# Binding a Bacillota phosphoesterase with a minibinder

The target is a phosphoesterase from a Bacillota bacterium.

Target sequence: MKVIMVSDSHGSFGVLQKIVAKETPFDLLIHLGDGIEEILRLKLMKDFNLDAVAGNNDPRDYFPDHLIMKFGAYRCFMTHGQLYEVDDGLDQLVAAAKREKAAIAFYGHTHEYSDQLYKGVRVINPGTICSYLNKCPSYLTIAIENRELLIKRVDLKEL

Starting minibinder: MTKLERLLKEFAEANARYDKIEEDYKNGKYSKKKYEKIAKKELRKIFRLTFEIMRELHPGGYNKQ

Here is the predicted structure of the unmutated complex.
Amino acid sequence: MKVIMVSDSHGSFGVLQKIVAKETPFDLLIHLGDGIEEILRLKLMKDFNLDAVAGNNDPRDYFPDHLIMKFGAYRCFMTHGQLYEVDDGLDQLVAAAKREKAAIAFYGHTHEYSDQLYKGVRVINPGTICSYLNKCPSYLTIAIENRELLIKRVDLKEL
Amino acid sequence: MTKLERLLKEFAEANARYDKIEEDYKNGKYSKKKYEKIAKKELRKIFRLTFEIMRELHPGGYNKQ
């Protein structure tokens, strides 16, 4: 199973097109918020499986605030992060992930790639795909095979 | 023509106009200020149509696959 995870597209429709073209075929794209409108626009043109969470700049009444999914052996919590004050630290995010019994939490909002173990939870941010919000824009590929995950950061300078 | 068919046609037409605006700007036909004004107008229409189409396809909300 191949999953693409992007966050904080902030109007970067052309970058989303390039990511989808490069990574096809894939089973699922997950958008962690702040730019849901452009990924939905692209879904109507390309028709791929999409899950999303709402960010602080997204319409709140159409998308959930978080997702719970199992990737291989791992229960994963996915959110944008603004509701857990991730600008001020990871304590609230990890507490929410633990309440859901998630081993891995994915978040966005900060526009910075991160992959760290924090209080027993692996906490991962794909970064932003918007190059003027971060000089090192990126997204994630997640390969699930034999109950294991291979999570890779893809540097958008290499597209 | 159904509502969904009309919306999909309007969506395709708005995207075509947006693509032409992008191409014309790349070819120097617009100032940055004029480009931003006309591109923003079409983009707002595209996003309105996008959500209208998604609500027709998924009236209970998204992620209920």
């Amino acid at each position: 199973m191949k999953v693409i995870m992007v966050s904080d597209s902030h109007g970067s429709f052309g970058v989303l097109q390039k990511i989808v073209a490069k990574e096809t075929p894939f089973d699922l794209l997950i958008h962690l918020g702040d730019g849901i409108e452009e990924i939905l626009r692209l879904k109507l043109m390309k028709d791929f499986n999409l899950d999303a969470v709402a960010g602080n700049n997204d319409p709140r009444d159409y998308f959930p605030d978080h997702l719970i999914m199992k990737f291989g052996a791992y229960r994963c919590f996915m959110t944008h992060g603004q509701l857990y004050e991730v600008d001020d630290g990871l304590d609230q995010l990890v507490a929410a992930a633990k309440r859901e019994k998630a081993a891995i939490a994915f978040y966005g909002h900060t526009h910075e790639y991160s992959d760290q173990l924090y209080k027993g939870v692996r906490v991962i941010n794909p970064g932003t795909i918007c190059s003027y919000l971060n000089k090192c824009p990126s997204y994630l590929t997640i390969a699930i095979e034999n109950r294991e995950l291979l999570i890779k950061r893809v540097d958008l300078k290499e597209l | 023509m159904t509502k969904l068919e009309r919306l999909l046609k309007e969506f395709a037409e708005a995207n075509a106009r947006y693509d032409k605006i992008e191409e014309d700007y790349k070819n120097g036909k617009y100032s940055k200020k004029k480009y931003e004004k006309i591109a923003k107008k079409e983009l707002r229409k595209i996003f309105r149509l996008t959500f209208e189409i998604m609500r027709e396809l998924h009236p209970g909300g998204y992620n209920k696959q």

Every structure and binding outcome here comes from computation rather than experiment.

## The helices and the tail

Mutant T50F/Q65N sends predicted affinity far down. In the starting parent sequence, binder T50 on helix 2 rests against target L40 and L44, while Q65, ending the binder's tail loop, grazes target L50 and D51. The mutant has no reliable bound structure, perhaps because phenylalanine crowds the two leucines.

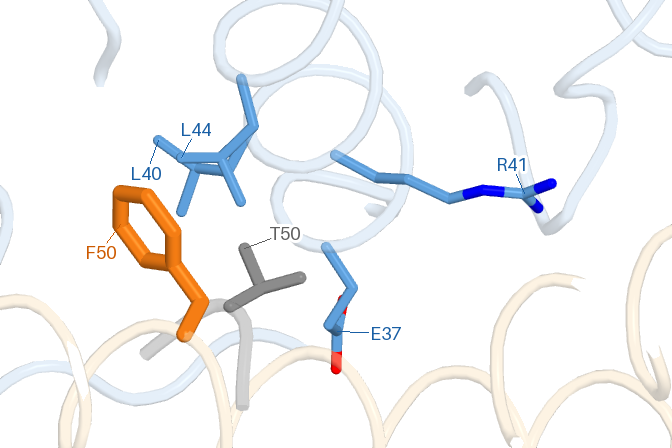
T50F beside target L40, R41 and L44, with the old side chain gray, the new one orange and target residues blue. These views use one predicted model apiece and draw its polar contacts as dashes; the text counts only contacts that most of the models share.

If Y62E/N63Q is introduced, the predicted verdict for binding is severe impairment. Binder Y62 lies against target K43, L50, Y62 and F63, and binder N63 hydrogen-bonds to the backbone of target A52. No convincing complex forms after the swaps, and a charged glutamate plausibly suits the ring's largely nonpolar surroundings poorly.

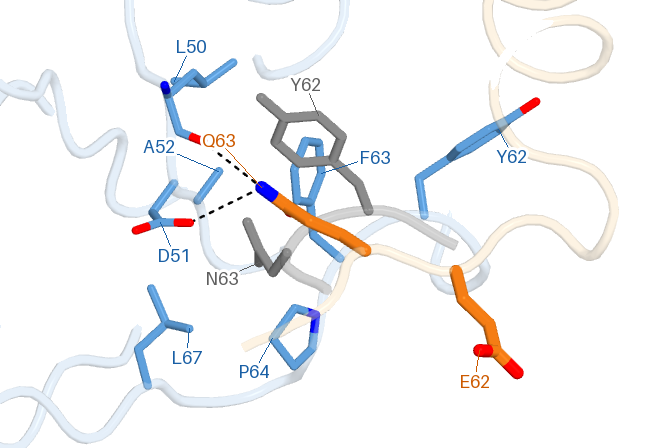
Y62E/N63Q with target L50, A52, Y62 and F63.

The prediction for I46M/R55W flags a large affinity loss. On the parent's helix 2, I46 meets target R41 and R55 meets target Y62. The mutant cannot be placed with confidence, leaving each swap's share unknown.

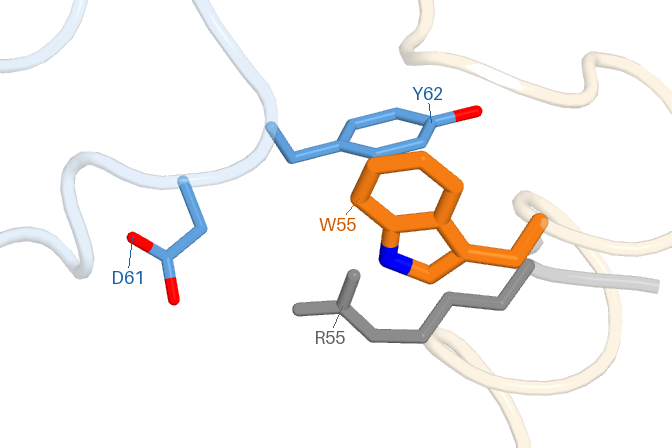
R55W beside target D61 and Y62.

Mutant F11V/Y62K is sharply down in computed affinity. Binder F11, on helix 1, covers target R41, L44 and M45. Removing both this ring and the tail's tyrosine probably weakens two separate anchors, and no dependable binding mode remains.

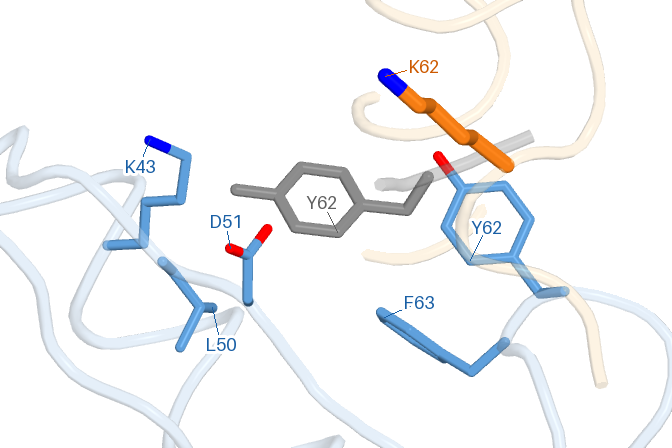
Y62K laid onto the parent's pose, near target K43, L50, Y62 and F63.

With F11K/N63L, binding is expected to suffer badly. The mutant's placement is uncertain, but lysine would bring positive charge near target R41, and leucine cannot make the side-chain hydrogen bond that binder N63 offers target A52.

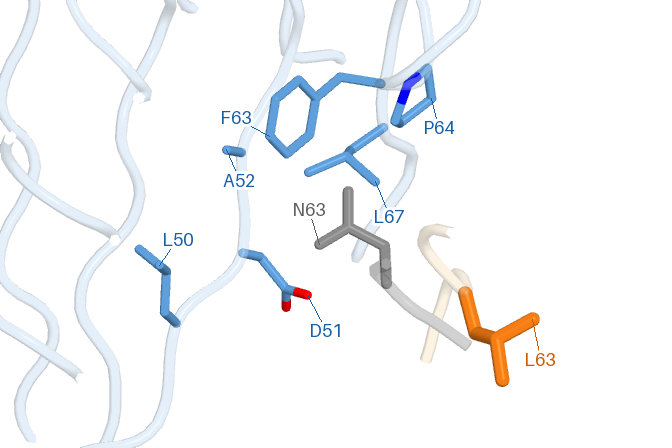
N63L among target D51, A52, P64 and L67.

The flag on E52K/Y62F is a predicted affinity gain. Binder position 62 gives up its hydrogen bond to the backbone of target L50 and its contact with target K43, but adds packing against target L40, D51 and A52. Binder N63 also gains a hydrogen bond to target D51. Binder position 52 makes no lasting contact either way, which points to the ring, although lysine could help through overall charge. Both swaps enter the parent sequence.

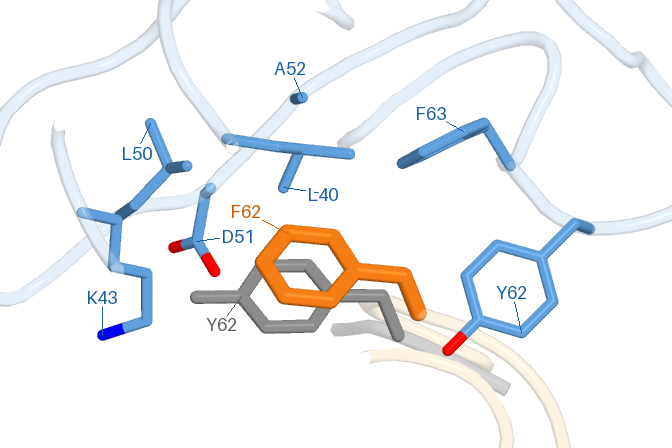
Y62F among target L40, K43, L50, A52, Y62 and F63.

Mutant Y18F/K64A moves modelled affinity down. Either ring at binder position 18 only brushes target R41. Alanine trades binder K64's faint contacts with target D61 and Y62 for one with target D51, and binder N63 loses its hydrogen bond to that aspartate, suggesting a shifted tail.

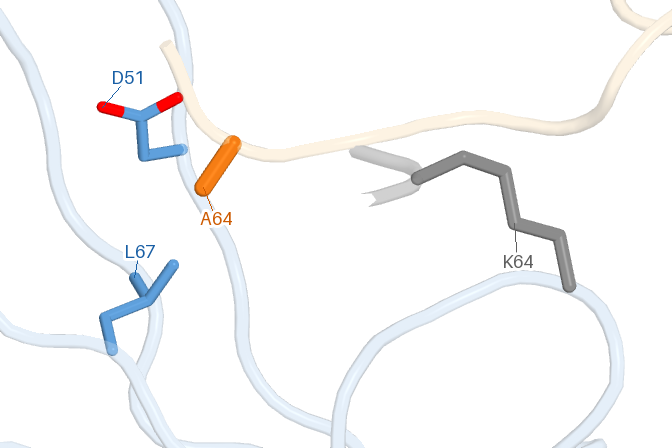
K64A near target D51 and L67, with the parent laid onto the mutant's pose.

If I46M/I53M is introduced, the computed verdict is much poorer binding. The binder's isoleucines touch target R41 and L44 respectively, and the mutant finds no trustworthy fit. Compact, branched side chains may sit better here than flexible methionines.

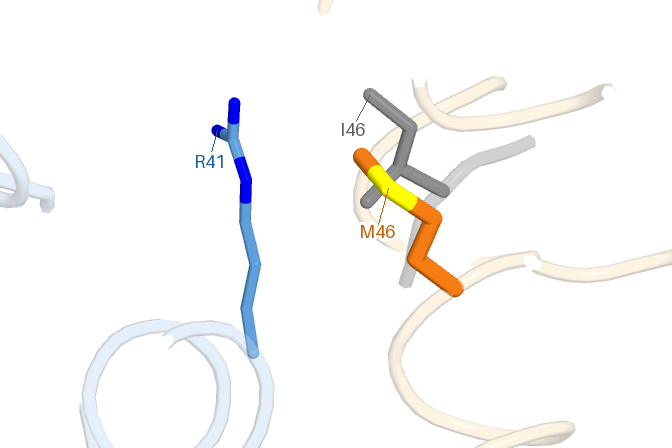
I46M beside target R41.

The prediction for H58V/F62L signals a heavy affinity loss. Binder H58's backbone hydrogen bond to target Y62 disappears, as does the bond from binder N63 to target D51. Binder L62 keeps its backbone pairing with target Y62, but its packing shrinks to target F63, so a nonpolar side chain without a ring may be insufficient.

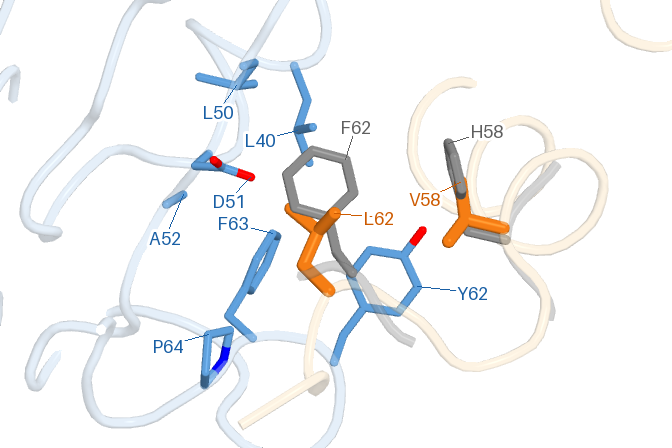
H58V/F62L with target L40, L50, Y62 and F63.

## The helical face

Mutant F11W/I46W drives predicted affinity far down. Both parent residues lean on target R41, and the mutant yields no credible complex. Two tryptophans converging on one arginine probably need more room than is available.

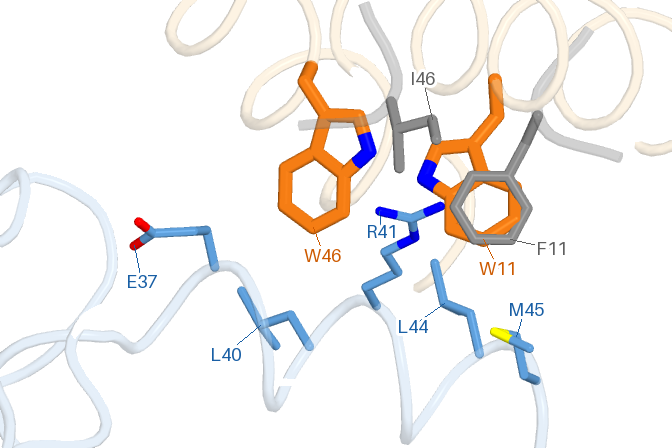
F11W/I46W with target R41, L44 and M45.

With T50Y/R55I, the expected result is greatly impaired binding. No reliable arrangement emerges. Tyrosine may overfill binder T50's place against target L40 and L44, while isoleucine lacks the reach of binder R55 toward target Y62.

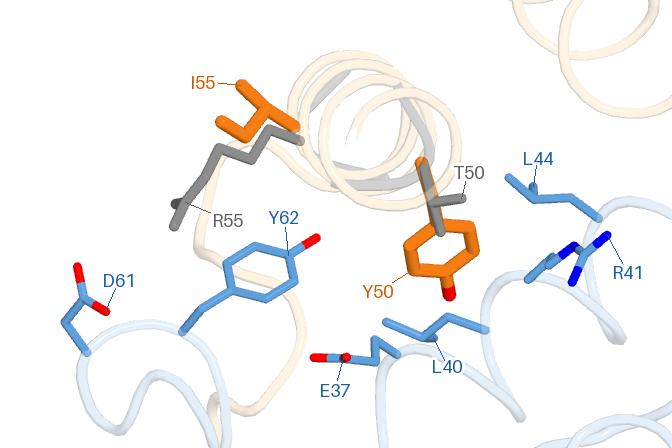
T50Y/R55I laid onto the parent's pose, near target L40, L44 and Y62.

The flag on R55Q/H58I is a large loss of modelled affinity. Packing and a backbone hydrogen bond to target Y62 both fade to glancing contact. Binder F47 also leaves target E38 and R41, and binder N63 loses its bond to target D51, so the disturbance appears to spread.

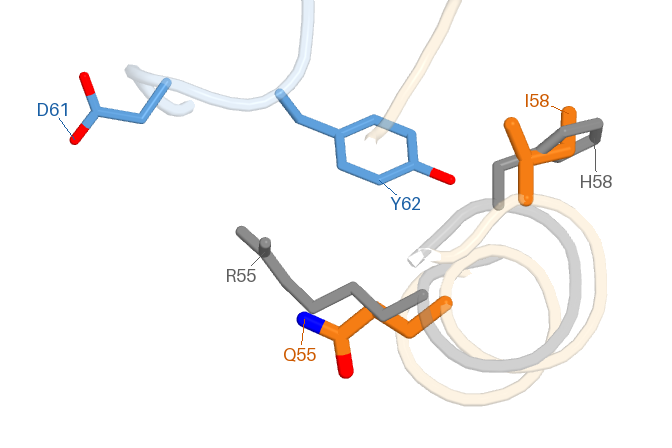
R55Q/H58I beside target D61 and Y62.

Mutant T50A/R55K is steeply down in computed affinity. Lysine still meets target Y62, but alanine loses target L40 and scarcely reaches target L44. Binder M54 also loses L44, and new packing of binder Y18 on target R41 does not compensate. Alanine is plausibly too small for this site.

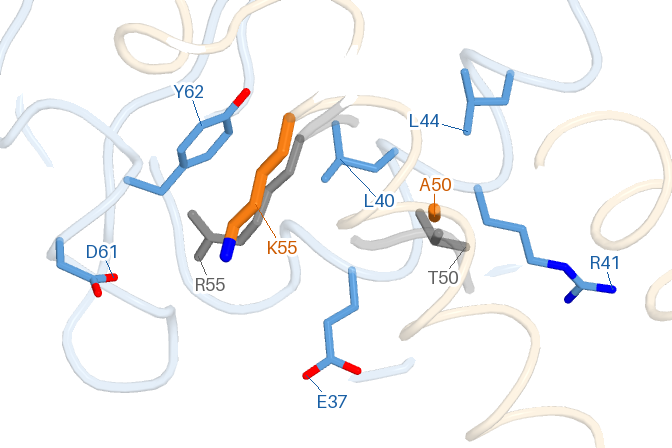
T50A/R55K with target L40, R41, L44 and Y62.

If F51E/R55W is introduced, binding is predicted to weaken greatly. Tryptophan preserves contact with target Y62, whereas glutamate abandons binder F51's packing against target E37, L40, P59 and F63. Lost nonpolar surface and repulsion from target E37 are likely contributors.

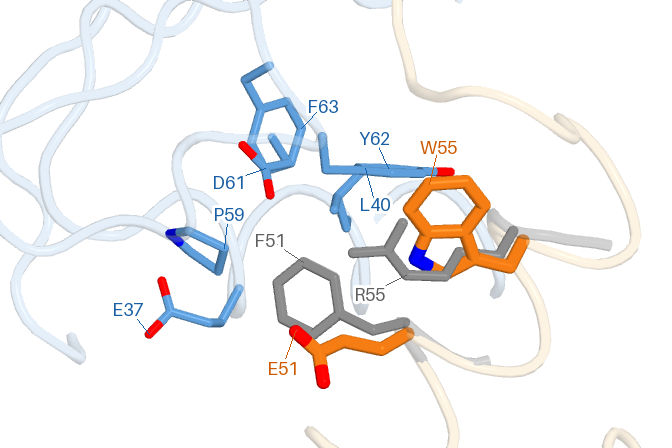
F51E/R55W with target E37, L40, P59, Y62 and F63.

The prediction for F47N/F62Y flags essentially no change in affinity. Binder F47 spans target E37, E38 and R41, while asparagine keeps only E37. Tyrosine restores the hydrogen bond to the backbone of target L50 but packs less widely. The swaps may offset each other or each matter little, and neither is kept.

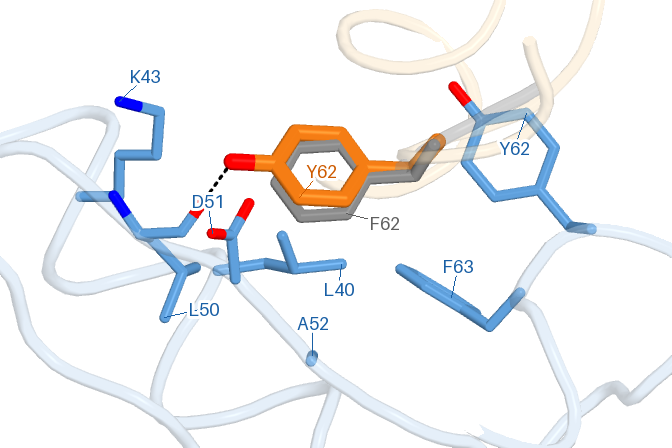
F62Y among target K43, L50, Y62 and F63.

Mutant I46R/L57M takes expected affinity far down. Binder I46 lies against target R41, while binder L57 only skims target L44. The mutant has no well-defined placement, possibly because it sets arginine against arginine.

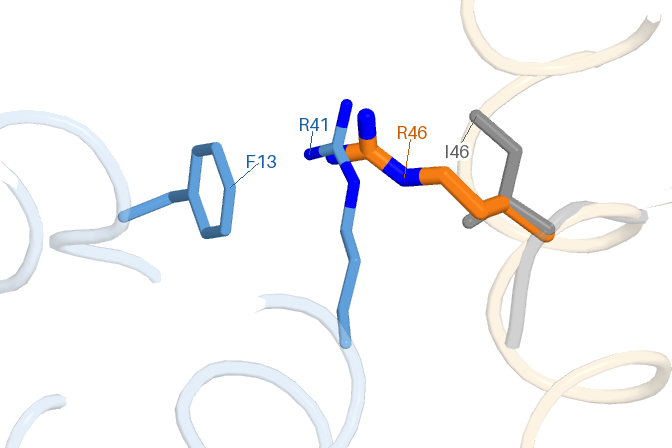
I46R laid onto the parent's pose, near target F13 and R41.

With A14S/F47Y, the predicted verdict for binding is improvement. Binder position 14 has no persistent target contact before or after, and tyrosine covers target E37, E38 and R41 just as phenylalanine does. A hydroxyl may suit these charged neighbours, but the contacts do not explain the gain. Both swaps join the parent sequence.

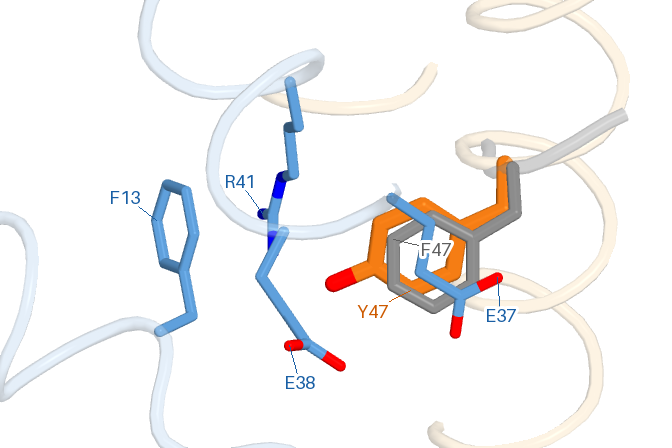
F47Y beside target E37, E38 and R41.

## Around target Y62 and F63

The flag on F51M/R55Y is a gain in computed affinity. Binder position 51 leaves target E37, L40 and P59, keeps target F63 and adds target Y62. Binder Y55 takes over the arginine's contact with that tyrosine. A pliable methionine and a new ring may fit these aromatic residues better, even though binder M54 loses target L44. The pair is carried forward.

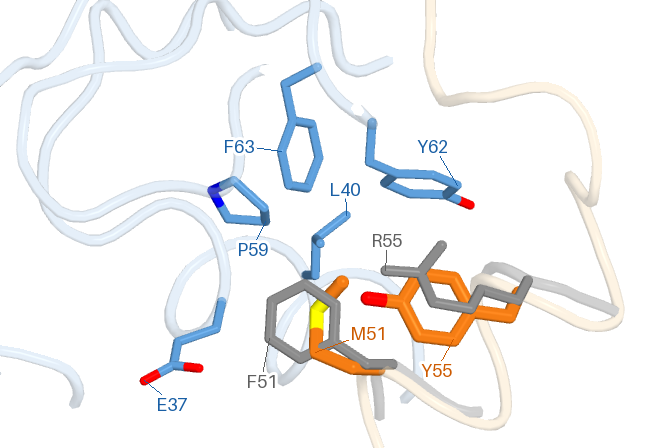
F51M/R55Y with target E37, L40, P59, Y62 and F63.

Mutant M54F/F62Y leaves predicted affinity roughly flat. Binder position 54 exchanges packing on target Y62 for target K43 and L44 while keeping its backbone hydrogen bond. Binder Y62 bonds to the backbone of target L50 but gives up target L40 and A52, and binder T50 loses target L44. The changes seem to balance, and the parent sequence stands.

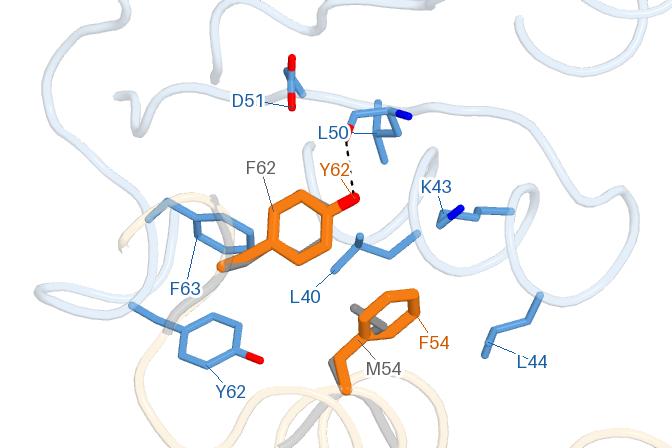
M54F/F62Y among target L40, K43, L44, L50 and Y62.

## The whole interface

The best design carries A14S/F47Y/F51M/E52K/R55Y/Y62F. It is predicted to bind far better than the starting sequence, through a confidently modelled interface.

Final sequence: MTKLERLLKEFAESNARYDKIEEDYKNGKYSKKKYEKIAKKELRKIYRLTMKIMYELHPGGFNKQ

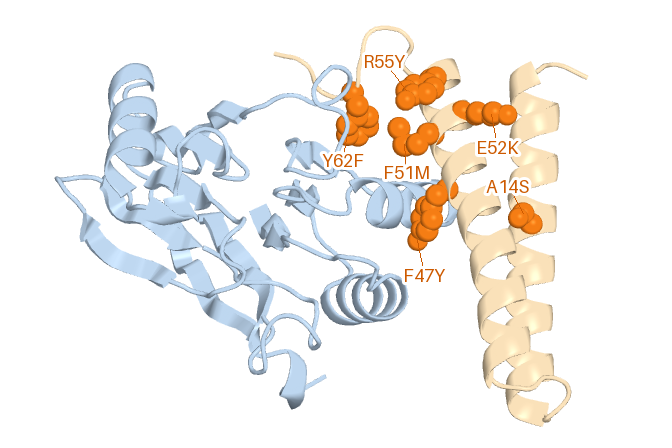
The final complex, with the target pale blue, the binder pale orange and side chains that differ from the start as orange spheres.

Against the target helix bearing L40, R41, L44 and M45, the predictions favor closely fitted, mostly nonpolar side chains: binder F11, I46, T50 and I53, supported by a hydrogen bond from binder N15 to target R41. Binder Y47 covers the adjacent charged patch. Around target Y62 and F63, they favor methionine at binder positions 51 and 54, tyrosine at 55 and an aromatic ring at 62, with backbone hydrogen bonds from binder M54, H58 and F62. The polar tail completes the interface, with binder N63 bonding to target L50 and D51, binder K64 to target R60 and D61, and binder Q65 to target I68.

Because the swaps come in pairs, rules for single positions remain inferences. On the binder, the predictions argue against rings or alanine at 50, positive charge at 11 or 46 beside target R41, paired tryptophans at those same sites, glutamate at 51, branched nonpolar replacements for H58, and loss of the ring at 11 or 62.